Mutating a nanobody against a Pseudomonas immunity protein

The target is an immunity protein from Pseudomonas: MEAFECVSRSKSSTAKLEQAVRQENLRDLLSVLAIGLAFPSIDTLFGRYRFEVIARGELWRTYEELFREGVLAEGNAAVAIPGPNWEIPEFMIDKRYEE

The starting binder is this nanobody, numbered sequentially along its chain: QVQLQESGGGLVQPGGSLRLSCAASGSISSNNVRGWYRQAPGKQREPVAISYDDGGSGYAEPVKGRFTISRDNAQNKVYLQMNSLKPEDTAVYYCWLLDYDKMYYSWGQGTQVTVSS

The predicted pose of the binder on its target:
């Protein structure tokens, strides 16, 4: 008798976000995702669309490296904020996903 | 594209307050984050505050407890209330936007904040 309500995550994936998760450089993409999404949400996205980086331990390791290198900094919530070394990655500069 | 424009900067004495606004022209998806960073002359830019689409916020350590970010989604605006200002807060303040549904990023032109006696 358990009615599982589909618990909506605070952020949902779209075709463009899914495409970026599948194909973009892991470090570049994670630097963008981490300042908008908590790590469990990021882990879920990669679990659905790019499981190999989780299976290889690359996702968590890259996340930690971004903090160590000053690309990300701690925020008040469970999400990061841009650190002093944060730069917009090339795939966002070239507007690959804009019309 | 979304274009961002900051306003509300100016000259203020230490201990004073200012409120920055960031107006956006164009459509912003519901899955987004918006924020502020600042850059003083000759220094690296540094983060200030971030506003999440679910109402949460994050702050850099030097501004915690003094600055408050808020937003008005109906008007496509983000605000930064800056209280207890110090000379080290002197910088050009830029707003920025990440739209995760559209996978794009935008920065504004900046507004100068000067805190001086």

Every structure and every effect on binding here is a computed prediction, not a measurement.

What is the expected effect of L98I, in CDR3? It is expected to enhance binding. The binder's Leu98 rests against Val32 and Ile35 on a target helix. Isoleucine keeps these contacts and adds the target's Trp86, suggesting that an equally large, differently branched side chain fits this hydrophobic spot better. This design becomes the reference, the best so far, on which further mutations are made.

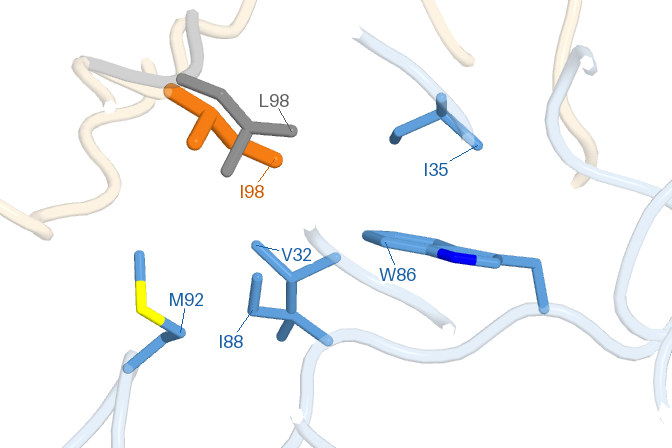
L98I beside target Val32, Ile35 and Trp86, with the old side chain gray, the new one orange and target residues blue. These views use one predicted model apiece and draw its polar contacts as dashes; the discussion ignores those that don't recur across predictions.

Is the binder improved by Y100I, also in CDR3? It appears not; predicted binding worsens sharply. Tyr100 lies across the target's Val32, Leu33 and Gly36 and hydrogen-bonds to the backbone of Val32 and Gly36. Isoleucine, shorter and without a hydroxyl, retains only the contact with Gly36, so both reach and hydrogen bonding may matter.

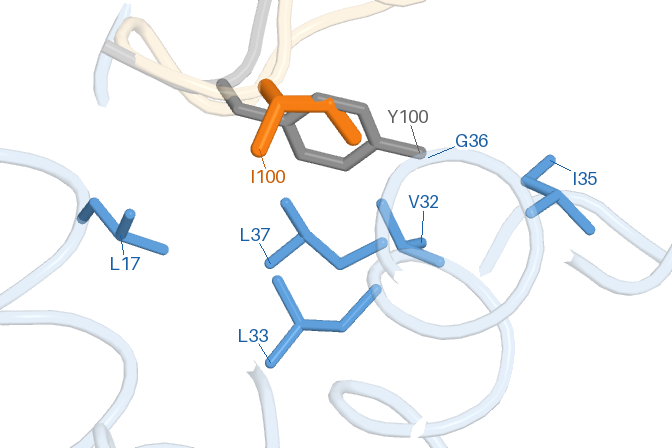
Y100I near target Val32, Leu33 and Gly36.

If the Y100W variant were built, would it beat the reference? Probably not; it is predicted to fall far short. Tryptophan covers the same target residues as tyrosine and adds Ile35, but the backbone hydrogen bonds disappear. Extra bulk seems a poor exchange for a well-placed hydroxyl.

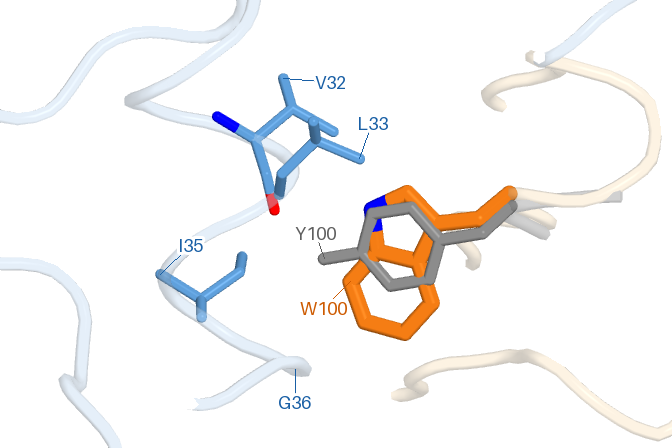
Y100W with target Val32, Leu33, Ile35 and Gly36.

How does Y52F/Y100I compare with the reference? It probably underperforms by a wide margin. In CDR2, Phe52 keeps tyrosine's contact with the target's Val79 but loses a hydrogen bond to the backbone of Ala80. Ile100 again holds only Gly36. Since Y100I is very damaging alone, we cannot tell what Y52F costs.

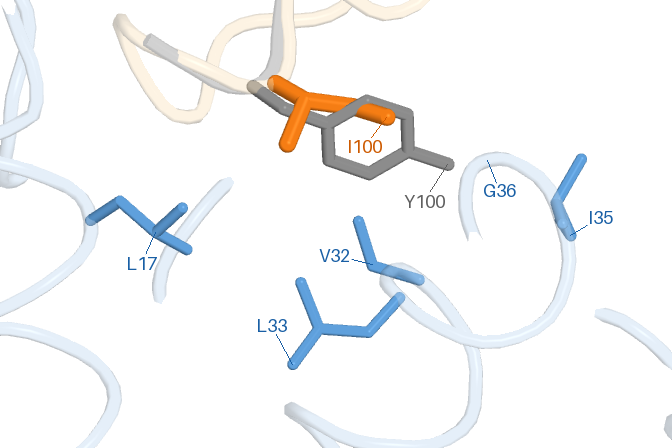
Y100I in the double mutant, near target Val32, Leu33 and Gly36.

How would binding shift if CDR3 took on Y105V? It is predicted to weaken. Tyr105 sits against the target's Ile88 and Met92, and valine touches both as well as Trp86. Those contacts do not explain the decline, though a broad ring may cover this hydrophobic patch better than a small branched group.

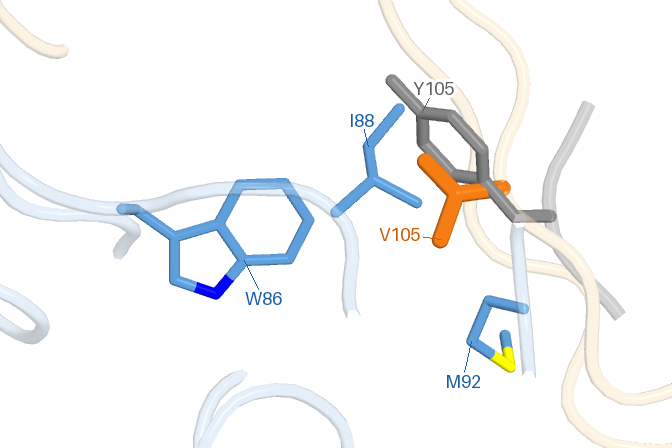
Y105V beside target Trp86, Ile88 and Met92.

What should we expect from M103L in CDR3? Binding is expected to diminish greatly. Met103 nestles among the target's Lys16, Leu17, Ala20, Phe91, Met92 and Tyr97, and leucine loses touch with Ala20, Phe91 and Met92. Both side chains are hydrophobic, so the likely difference is shape: methionine's slender, flexible chain reaches farther.

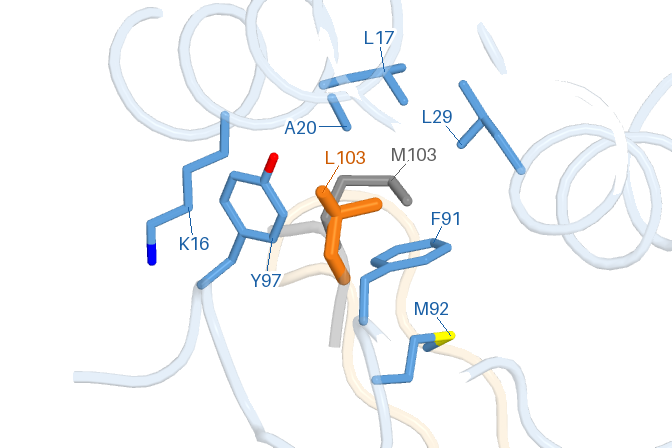
M103L among target Lys16, Leu17, Ala20, Phe91, Met92 and Tyr97.

Does the CDR3 pair I98V/Y104W improve the binder? It appears not; predicted binding is much worse. Valine, one carbon smaller than isoleucine, only grazes the target's Val32 and Ile35 and loses Trp86. Tyr104 has little contact with the target, whereas Trp104 leans on its Glu98. An underfilled spot at position 98 is a plausible cause, but neither mutation is tested alone.

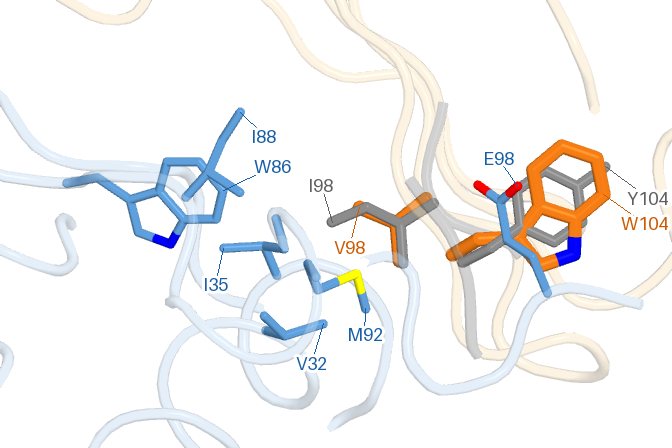
I98V/Y104W with target Val32, Ile35, Trp86 and Glu98.

Would a binder carrying I50V in CDR2 beat the reference? Probably not; the two are predicted to be about even. Ile50 contacts the target's Ile35 and Ile81, while valine keeps Ile81 and trades Ile35 for Pro82. One hydrophobic contact seems to stand in for another, and the reference keeps Ile50.

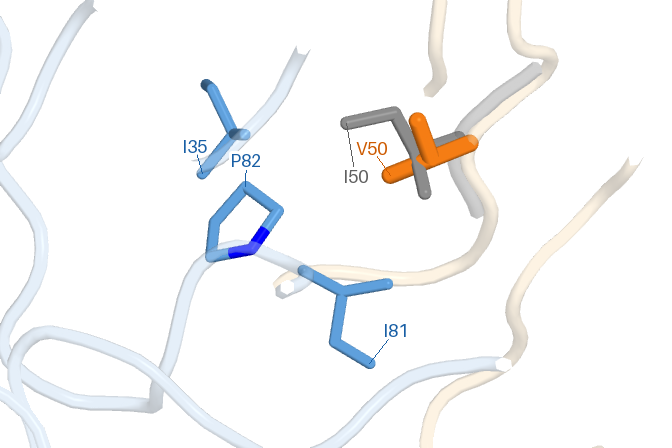
I50V near target Ile35, Ile81 and Pro82.

How does S30D, in CDR1, measure up? It probably matches the reference. Neither serine nor aspartate makes a lasting contact with the target, so the new charge apparently finds nothing to act on. Ser30 stays.

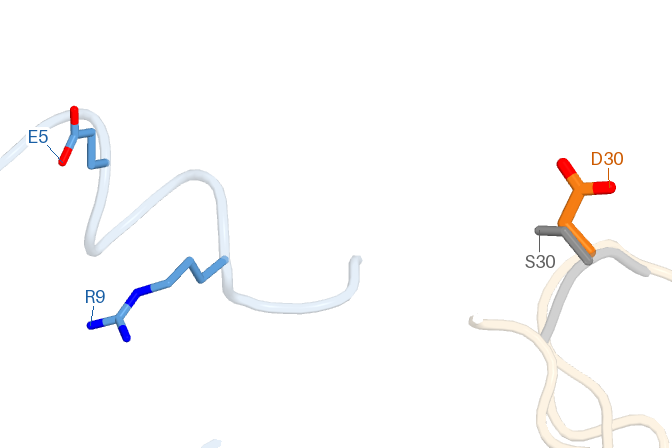
S30D with target Glu5 and Arg9.

Which way would binding move with Y100N? It would likely weaken severely, and the prediction no longer settles on a reliable binding pose. Asparagine can form hydrogen bonds, but it is presumably too short to replace tyrosine at the backbone of the target's Val32 and Gly36, and it offers little hydrophobic surface.

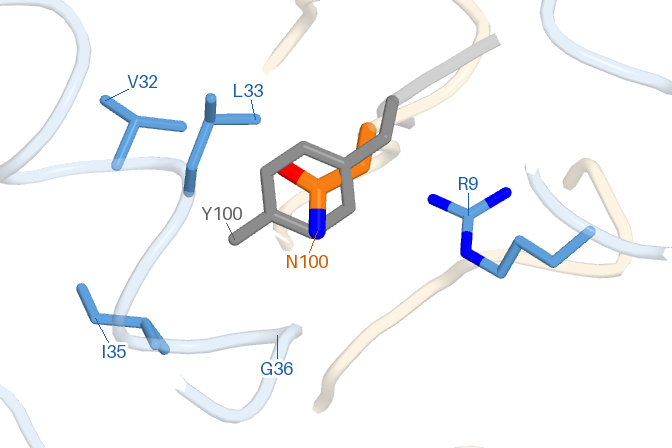
Y100N near target Val32, Leu33 and Gly36.

What is the expected effect of D101L in CDR3? A large loss of binding is predicted. Asp101 only brushes the target around Ser12, Ser13, Thr14, Lys16 and Leu17. Leucine settles against Ser13 and Thr14, while the binder's Ile50 loses the target's Ile35. These changes hardly explain so large a drop; perhaps aspartate suits the polar surroundings or helps shape CDR3.

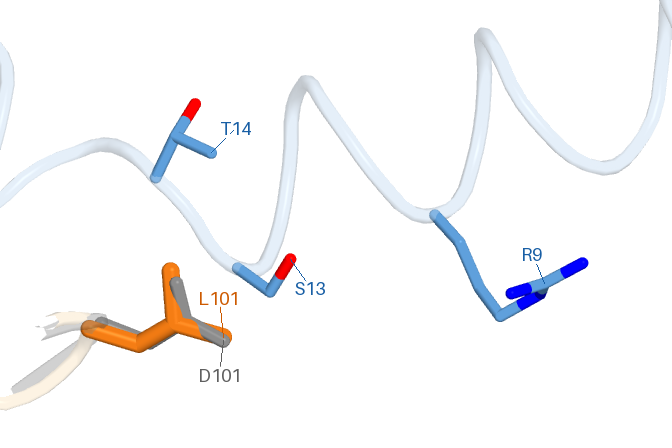
D101L beside target Ser13 and Thr14.

Is the binder improved by Y100F? It appears not; predicted binding worsens, though less than with isoleucine, tryptophan or asparagine. Phenylalanine preserves the contacts with the target's Val32, Leu33 and Gly36 but cannot make the backbone hydrogen bonds. Since only the hydroxyl is removed, we can infer that it contributes, and the milder loss suggests that a ring of this size does too.

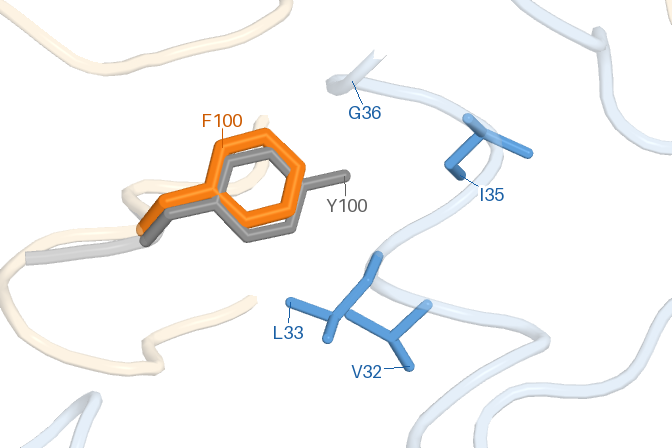
Y100F against target Val32, Leu33 and Gly36.

Suppose M103H were built: would it beat the reference? Probably not; it is predicted to fall far short, with no dependable pose from which to read contacts. Histidine's rigid, polar ring is likely a poor match for the largely hydrophobic pocket that methionine fills between the target's Leu17, Ala20, Phe91 and Met92.

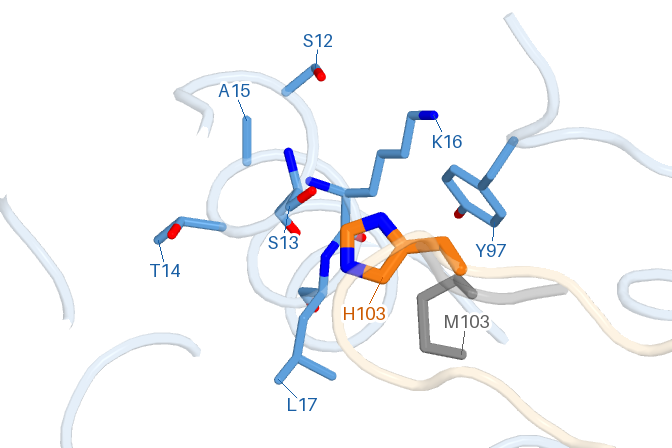
M103H laid onto the earlier design's pose, near target Lys16, Leu17 and Tyr97.

How does Y105D fare against the reference? It probably underperforms badly, and its placement on the target is uncertain. Aspartate would put a short, charged group where tyrosine meets the target's Ile88 and Met92. Shielding a charge from water is costly, which may be why it does worse than valine.

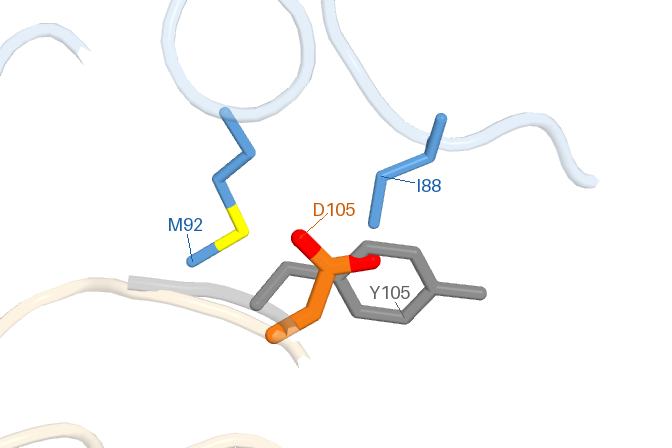
Y105D near target Ile88 and Met92.

How would binding shift if CDR1 took on N31F? It is predicted to strengthen. Asn31 only skims the target's Leu17 and Leu37, whereas phenylalanine presses against Leu37, a natural partner for a nonpolar ring. Elsewhere, the binder's Tyr105 gains contact with the target's Ile93 and a backbone-to-backbone hydrogen bond with Met92, so part of the benefit may be indirect. This design, carrying L98I/N31F, becomes the reference.

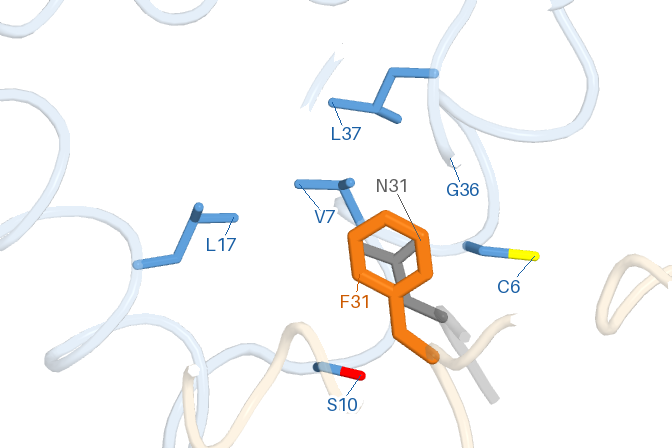
N31F beside target Leu17 and Leu37.

What should we expect from S57A/G58Y in CDR2? It is expected to enhance binding. Ser57 and Gly58 make only glancing contact with Asn76 in a target loop. Ala57 now hydrogen-bonds to Asn76 through its own backbone, and Tyr58 spreads over the target's Gly75, Asn76 and Ile81, although the binder's Pro47 loses the target's Pro82. A ring in place of glycine plausibly widens the interface, but the credit belongs to the pair, and both mutations are kept.

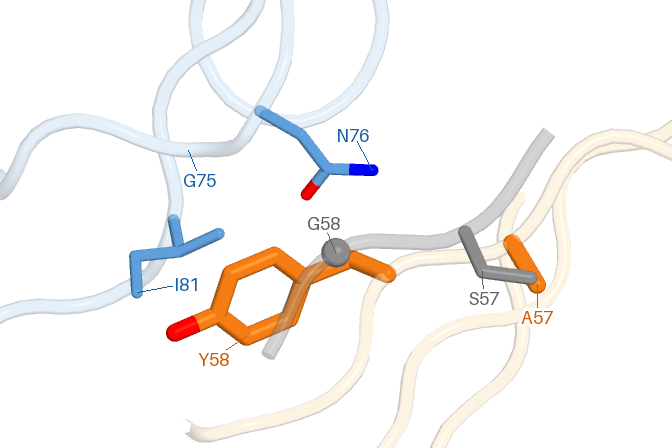
S57A/G58Y with target Gly75, Asn76 and Ile81.

The best design overall therefore carries N31F/S57A/G58Y/L98I. It is predicted to bind far better than the starting nanobody, with a confidently modelled interface.

Its sequence is: QVQLQESGGGLVQPGGSLRLSCAASGSISSFNVRGWYRQAPGKQREPVAISYDDGGAYYAEPVKGRFTISRDNAQNKVYLQMNSLKPEDTAVYYCWLIDYDKMYYSWGQGTQVTVSS

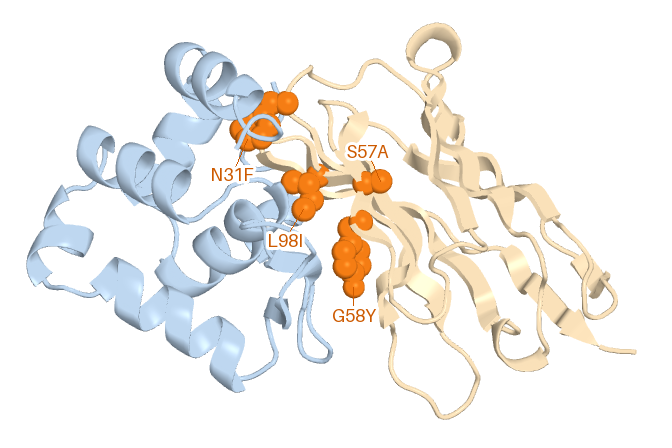
The final complex, with the target pale blue, the binder pale orange and the side chains that differ from the start as orange spheres.

So what does this target want from a binder? The predictions favor a closely fitted, mostly hydrophobic CDR3. Position 100 does best with tyrosine, whose ring covers the target's helix at Val32, Leu33 and Gly36 while it hydrogen-bonds to the backbone. Position 103 favors methionine's long, flexible chain, reaching between the target's Leu17, Ala20, Phe91 and Met92. Isoleucine suits position 98, against the target's Val32 and Ile35, and tyrosine suits position 105, over Ile88 and Met92.

Around that core, the predictions reward phenylalanine at binder position 31, beside the target's leucines, and Ala57 together with Tyr58, at the target's Asn76 loop. Position 50 accepts isoleucine or valine, and position 30 serine or aspartate. They argue against polar or charged replacements such as Asn100, His103 and Asp105, and against hydrophobic ones of a different size or shape at those positions. Nor does every light contact invite a hydrophobic residue: at position 101, aspartate is strongly favored over leucine.